The target is the chemotaxis protein CheY from Sphingomonas.

Target sequence: MAKRVLVVEDNELNLKLFCDLLRAHGMTAEPVRDGREAVARARAFGPDLIVMDIQMPHVTGYELILELMVDEQLRDIPVMAVTAYAGRDDEERIRAAGARSYVSKPISLARFMDAVNALL

Starting binder, an 87-residue minibinder: SKIERIKKLFLKDAADFGLVSERLLRYAGLMIKALEKVKDKTKENLYEALDKAYEEVFKKYGKTKEDKKAIRNAKTLLQRAIVNVPD

Predicted complex (target, then binder):
Amino acid sequence: MAKRVLVVEDNELNLKLFCDLLRAHGMTAEPVRDGREAVARARAFGPDLIVMDIQMPHVTGYELILELMVDEQLRDIPVMAVTAYAGRDDEERIRAAGARSYVSKPISLARFMDAVNALL
Amino acid sequence: SKIERIKKLFLKDAADFGLVSERLLRYAGLMIKALEKVKDKTKENLYEALDKAYEEVFKKYGKTKEDKKAIRNAKTLLQRAIVNVPD
Repeated sequence: MAKRVLVVEDNELNLKLFCDLLRAHGMTAEPVRDGREAVARARAFGPDLIVMDIQMPHVTGYELILELMVDEQLRDIPVMAVTAYAGRDDEERIRAAGARSYVSKPISLARFMDAVNALL
Repeated sequence: SKIERIKKLFLKDAADFGLVSERLLRYAGLMIKALEKVKDKTKENLYEALDKAYEEVFKKYGKTKEDKKAIRNAKTLLQRAIVNVPD
């Protein structure tokens, strides 16, 4: 059975890139452009992994990770964060919110897939 | 050739997103020249060459907001082209 990945990213070009890459590696990718829909879409889709951009308008990825972690249905799904901030403090904040790993921008596609595969 | 197919996918994608500009084409052209030099053009080798070309172009030309945006968009569009090019 193909692994199911929910991708939450407000930038349409980046969203298509991540979904294209995941699909090229045999996964089912579900795009979510509006972060406010992410929790409802995760419930409906049933992902094996959530790829979450931390910096989004209206709602931050930190807020969404916290919502996932308190949800009995969703809290066990690993979250891989994508972030423009790669500092040591940023990594600690991402992990403290509950993300299992992170990948910094500018995105290296090899590192992106390595991180995805490590969580599946 | 694989590079010609990448160029074709890049141009179509750039047009579809309304991103075509002199800056975009100039910076993508520099990155494509780096891809042309890759000896074994596996997707992994092309991703690596693109990452390196991006860093060089950004360091040299990434001065204004407009240049930075065009350089970032060029990389993302070329990444998509490499992902989608037939082997």

Every structure and outcome here is a computed prediction, with no binding measurements behind it.

## Design 1: Y54→F

With Y54→F, in the binder's third helix, the design scores about level with the starting binder, which remains the current lead. Either ring rests against P106 in a target loop. Phenylalanine is tyrosine without the hydroxyl, so the ring appears to be the useful part of this contact.

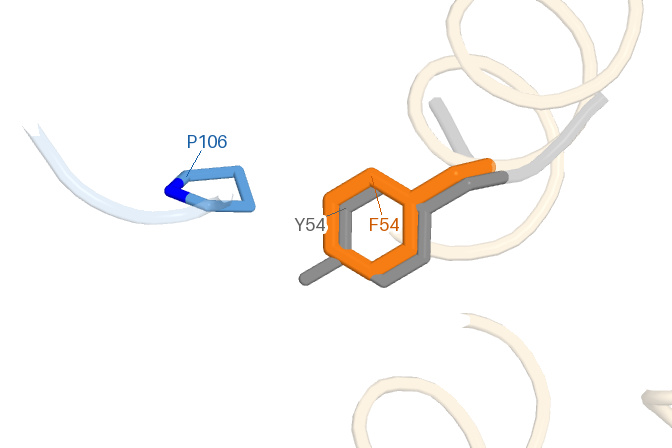
Y54→F beside target P106, with the old side chain in gray, the new one in orange and the target's residues in blue. The close-ups each come from a single predicted structure, whose polar contacts are dashed; the discussion ignores those that don't recur across predictions.

## Design 2: N73→D

N73→D, in helix 4, makes a better predicted binder and becomes the current lead. The asparagine only grazes target L13, and the aspartate has no consistent contact with the target, so the contacts don't explain the gain. The two side chains are close in shape, which suggests that the new negative charge plays a part.

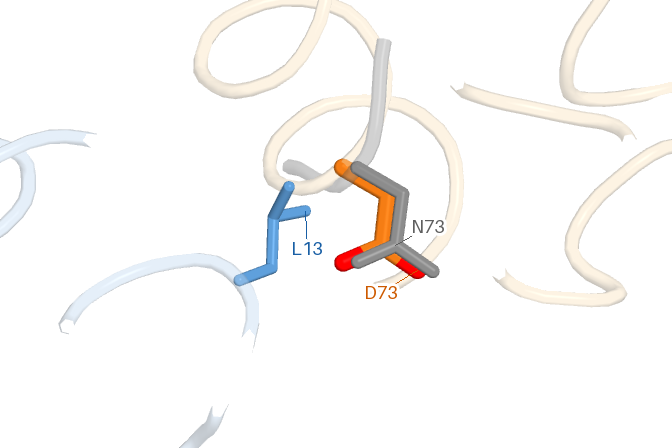
N73→D near target L13.

## Design 3: R72→S

Next door, R72→S scores below the current lead and is dropped. The arginine has no lasting hold on the target, while the serine just brushes target P106. The cost may lie within the binder, since serine is less inclined than arginine to form a helix.

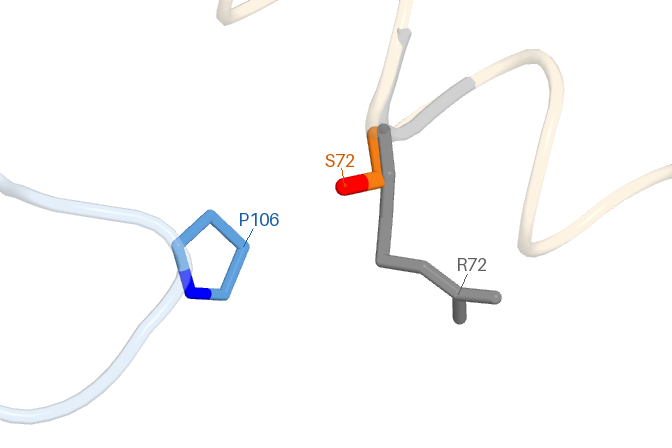
R72→S near target P106.

## Design 4: D13→I/Y47→D/N84→K

The combination D13→I/Y47→D/N84→K is predicted to bind far worse than the current lead. Binder position 13, in helix 1, skims target L13 before and after. In helix 3, D47 keeps the tyrosine's contact with target L109 and adds a hydrogen bond to its backbone, and binder V83 now reaches L109 too.

In helix 4, N84's hydrogen bond to target D20 gives way to a glancing contact from the lysine, despite their opposite charges. That loss could matter, as could putting a charge beside a leucine, but the three changes can't be judged separately here.

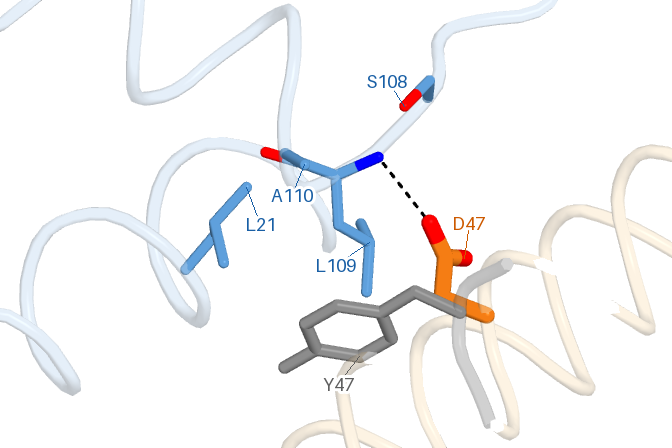
Y47→D with target L21, S108, L109 and A110.

## Design 5: R80→I

R80→I, in helix 4, scores above the current lead and takes its place. The arginine lies against target K16 and L17 and forms a salt bridge with target D20. Isoleucine keeps the first two contacts and gives up the bridge. Elsewhere, binder L19 and D73 settle against target L13, while binder D51 loses its hydrogen bond to target S108.

A compact hydrophobic side chain plausibly suits L17 and the carbon stretch of K16, and it removes a positive charge from beside that lysine. Exposed salt bridges often add little, because water competes for both partners.

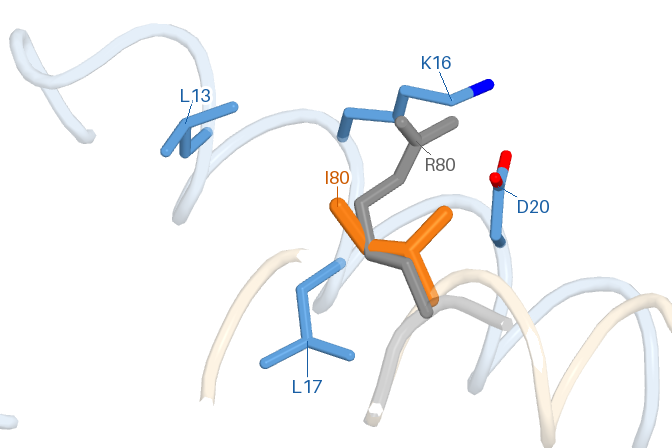
R80→I among target L13, K16, L17 and D20.

## Design 6: V20→P/K33→E/P86→E

V20→P/K33→E/P86→E yields a much poorer predicted binder, and the current lead stands. Binder positions 20 and 86 sit in loops and 33 in helix 2. None engages the target consistently before or after, yet the binder adopts a different pose. Proline restricts the backbone, so adding one and removing another might reshape the loops, though no single change can be blamed.

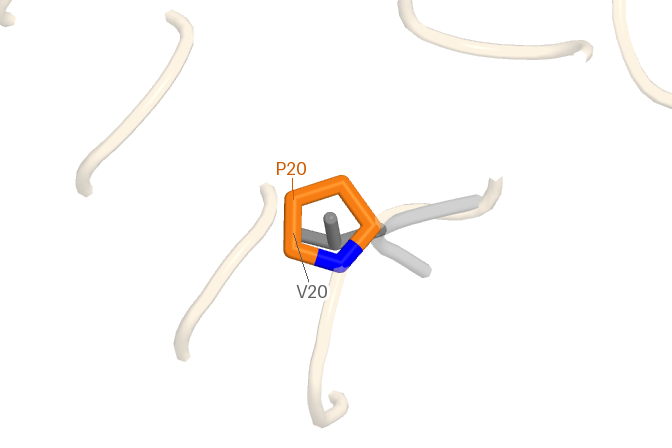
V20→P, with the old binder laid onto the new pose and no target residue close enough to draw.

## Design 7: Q79→Y

The helix 4 change Q79→Y scores far below the current lead. Both residues touch target L17 and L109 and form a hydrogen bond to the backbone of target I107, so the contacts alone give no reason for the drop. Perhaps a slim, flexible glutamine fits this spot comfortably, while a rigid ring makes the same contacts only with strain.

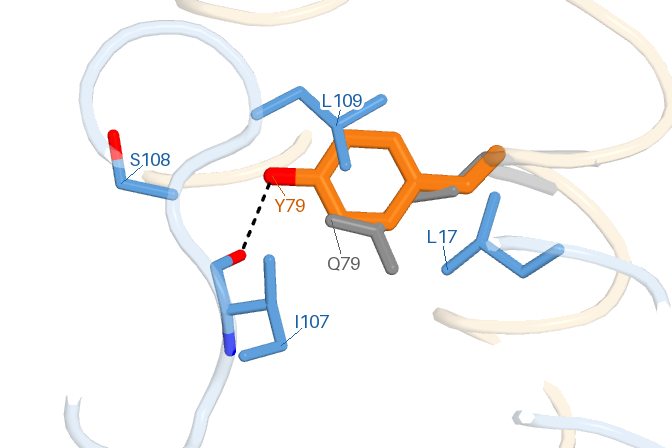
Q79→Y with target L17, I107, S108 and L109.

## Design 8: F17→Y

Predicted binding is essentially unchanged by F17→Y, in helix 1, and the current lead keeps its phenylalanine. Both rings lie across target E12, L13 and K16. With two charged residues in that patch, there is probably enough exposure to water to accommodate a hydroxyl, though it brings no evident benefit.

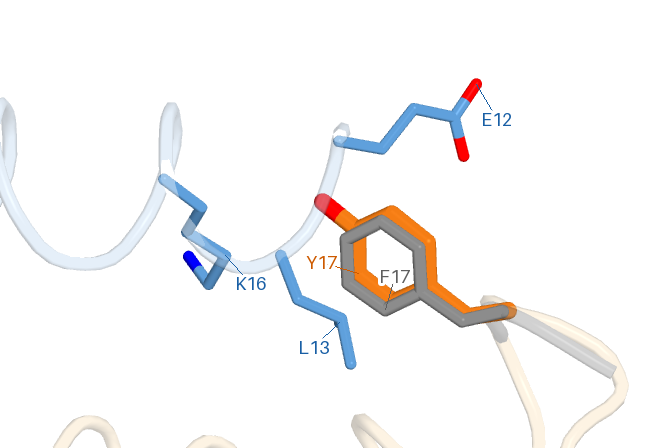
F17→Y against target E12, L13 and K16.

## Design 9: D13→T

D13→T, also in helix 1, is predicted to bind far worse and is set aside. Old and new side chains make only light contact with target K16, but the binder shifts on the target. The aspartate's negative charge may help position it near that lysine, or branched threonine may suit the helix poorly. Either idea fits design 4, where isoleucine replaces this aspartate alongside other changes.

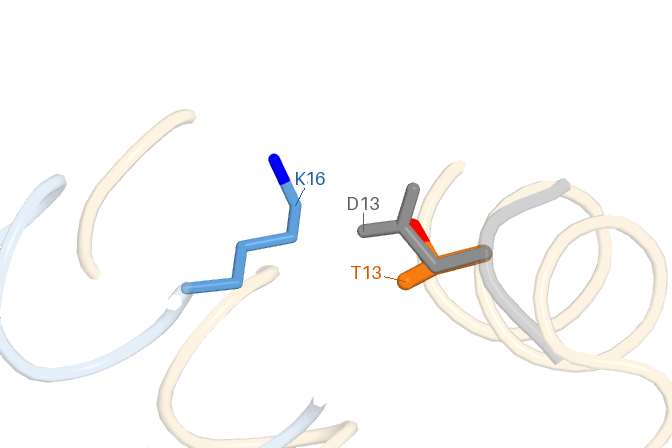
D13→T near target K16.

## Design 10: F17→M

F17→M makes a poorer predicted binder than the current lead. Methionine still meets target L13 and K16 but loses the ring's contact with target E12. Since tyrosine holds all three contacts and scores about the same as phenylalanine, this position seems to favor a broad aromatic face over a narrow hydrophobic chain.

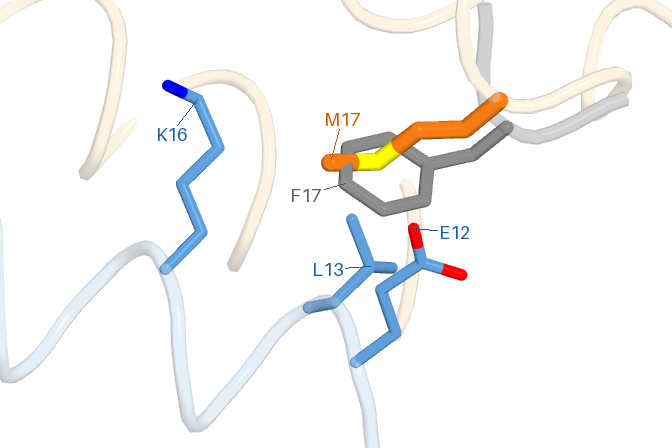
F17→M with target E12, L13 and K16.

## Design 11: Y47→L

In helix 3, Y47→L scores below the current lead and is not kept. Leucine preserves the contact with target L109, but binder K75 loses its hydrogen bond to the backbone of target I107. The larger tyrosine may help seat the binder against the neighboring target loop, a job for which hydrophobicity alone seems insufficient.

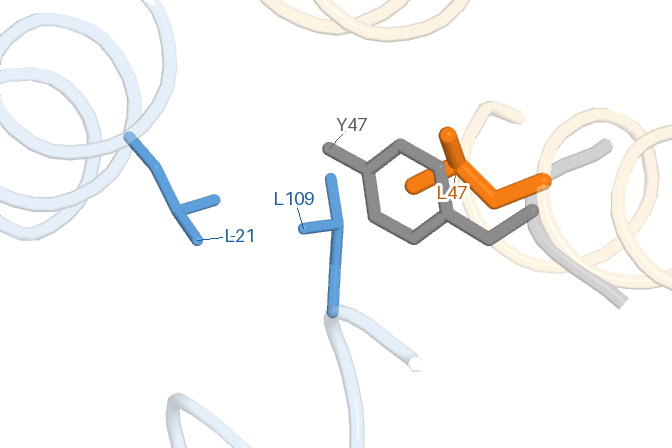
Y47→L beside target L21 and L109.

## Design 12: L11→N/A15→E/K33→E

The design carrying L11→N/A15→E/K33→E is predicted to bind better, and it becomes the current lead with all three changes. Binder positions 11 and 15 are in helix 1 and 33 is in helix 2, and none holds a regular contact with the target in either design.

Together the changes make the binder more polar and more negative, which might help indirectly, but their separate effects are unknown. K33→E also appears in design 6, so the same change can belong to combinations with opposite outcomes.

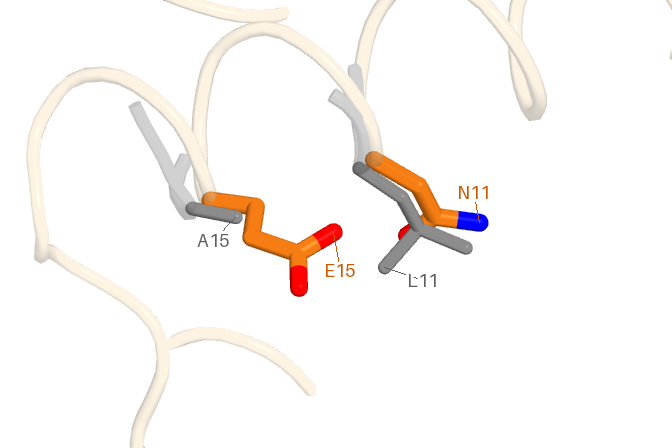
L11→N and A15→E, with no target residue near enough to draw.

## Design 13: V83→A

Trimming helix 4 with V83→A gives a far poorer predicted binder, so the valine stays. It fits against target D20 and L21, whereas alanine reaches only L21. Removing two methyl groups probably leaves a gap against the target's helix, and alanine's greater tendency to form helices evidently doesn't make up for it.

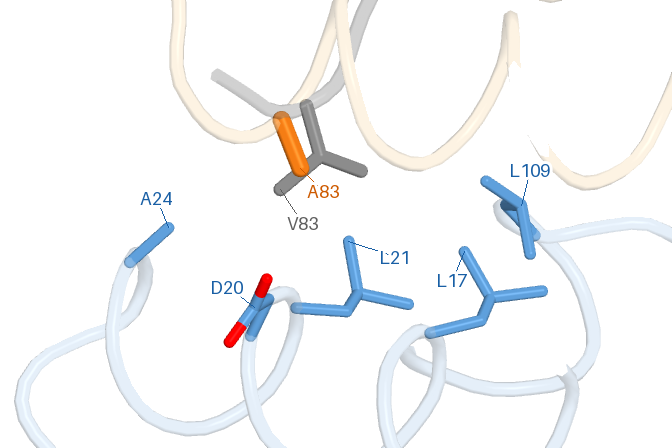
V83→A amid target L17, D20, L21, A24 and L109.

## Design 14: N84→Q

One residue along, N84→Q scores below the current lead and is discarded. Both amides form a hydrogen bond to target D20. Glutamine is one carbon longer, so it may make that bond with less favorable geometry or give up more flexibility to do so.

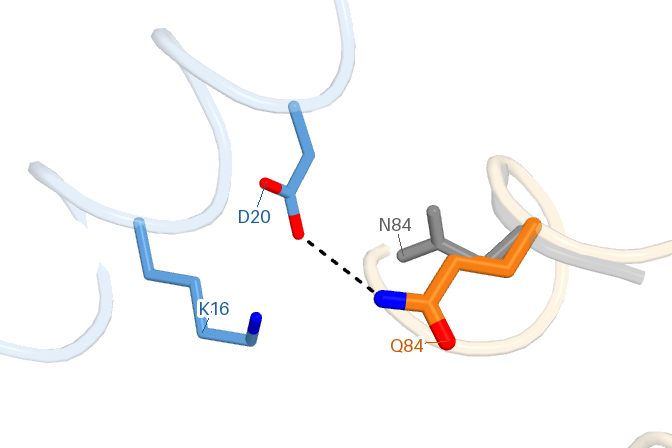
N84→Q near target K16 and D20.

## Design 15: D73→I

D73→I is predicted to bind worse, leaving the current lead in place. By now the helix 4 aspartate sits against target L13, and the isoleucine, though hydrophobic, only grazes it. Binder D51 regains its contact and hydrogen bond with target S108, but that doesn't rescue the design. Aspartate has now outscored both asparagine and isoleucine here, which points to a role for its charge.

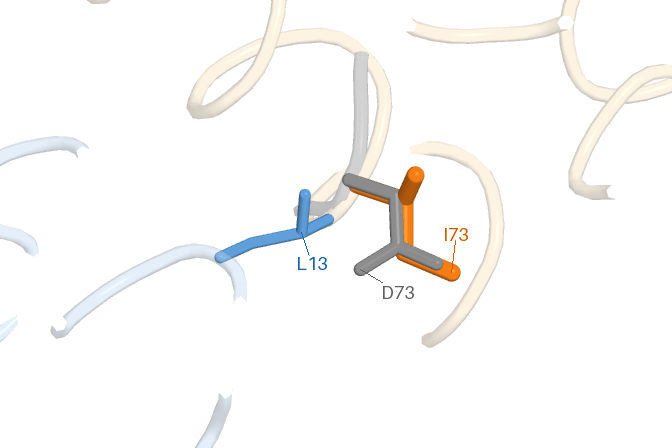
D73→I beside target L13.

## Design 16: D51→R

The charge reversal D51→R, in helix 3, scores far below the current lead and is rejected. The aspartate lightly touches target I107 and S108, while the arginine makes no persistent contact with the target. The losses spread: binder Y54 leaves target P106, and binder K75 and Q79 both lose their hydrogen bonds to the backbone of target I107. A long, positive side chain seems to unsettle the whole grip on this loop, perhaps by crowding it or by repelling K75.

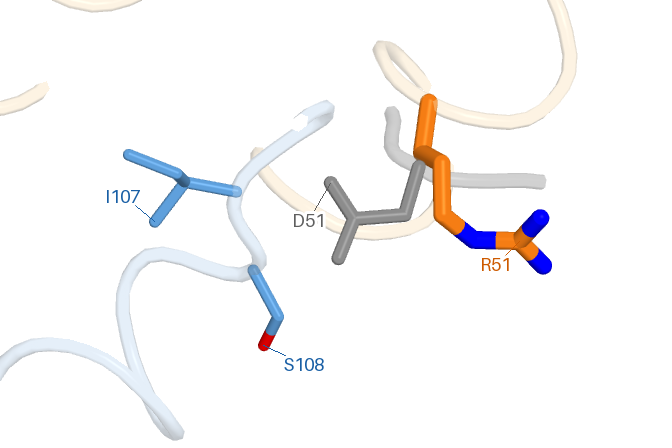
D51→R near target I107 and S108.

## The best design

Design 12 is the best overall, carrying L11→N/A15→E/K33→E/N73→D/R80→I. It is a far better predicted binder than the starting sequence, and its interface is modelled with confidence.

Final sequence: SKIERIKKLFNKDAEDFGLVSERLLRYAGLMIEALEKVKDKTKENLYEALDKAYEEVFKKYGKTKEDKKAIRDAKTLLQIAIVNVPD

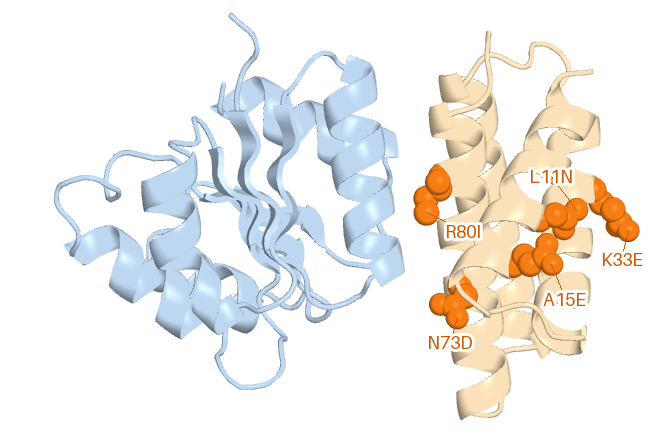
The final complex, with the target in pale blue, the binder in pale orange and the side chains that differ from the start as orange spheres.

## What this target wants

The predictions favor a binder whose fourth helix covers the target's hydrophobic L13, L17, L21 and L109. Binder T76, L77, Q79, I80 and V83 supply much of that surface, with L19 and D73 also meeting target L13. Isoleucine is preferred to a salt-bridging arginine at 80, and 83 needs more bulk than alanine offers.

Aromatic rings flank this helix. Phenylalanine or tyrosine serves at binder 17, over target E12, L13 and K16, and at binder 54, against target P106. At binder 47, beside target L109, tyrosine is favored over leucine.

Polar contacts complete the modelled interface: binder K75 and Q79 bond to the backbone of target I107, and binder N84 to target D20. The predictions favor keeping glutamine at 79, the short amide at 84, arginine at 72, and aspartates at 13, 51 and 73, even where direct contact is light. They argue against a bulky ring at 79, a long positive side chain at 51 and a smaller, non-aromatic residue at 17 or 47, and they suggest caution when adding or removing prolines in the binder's loops.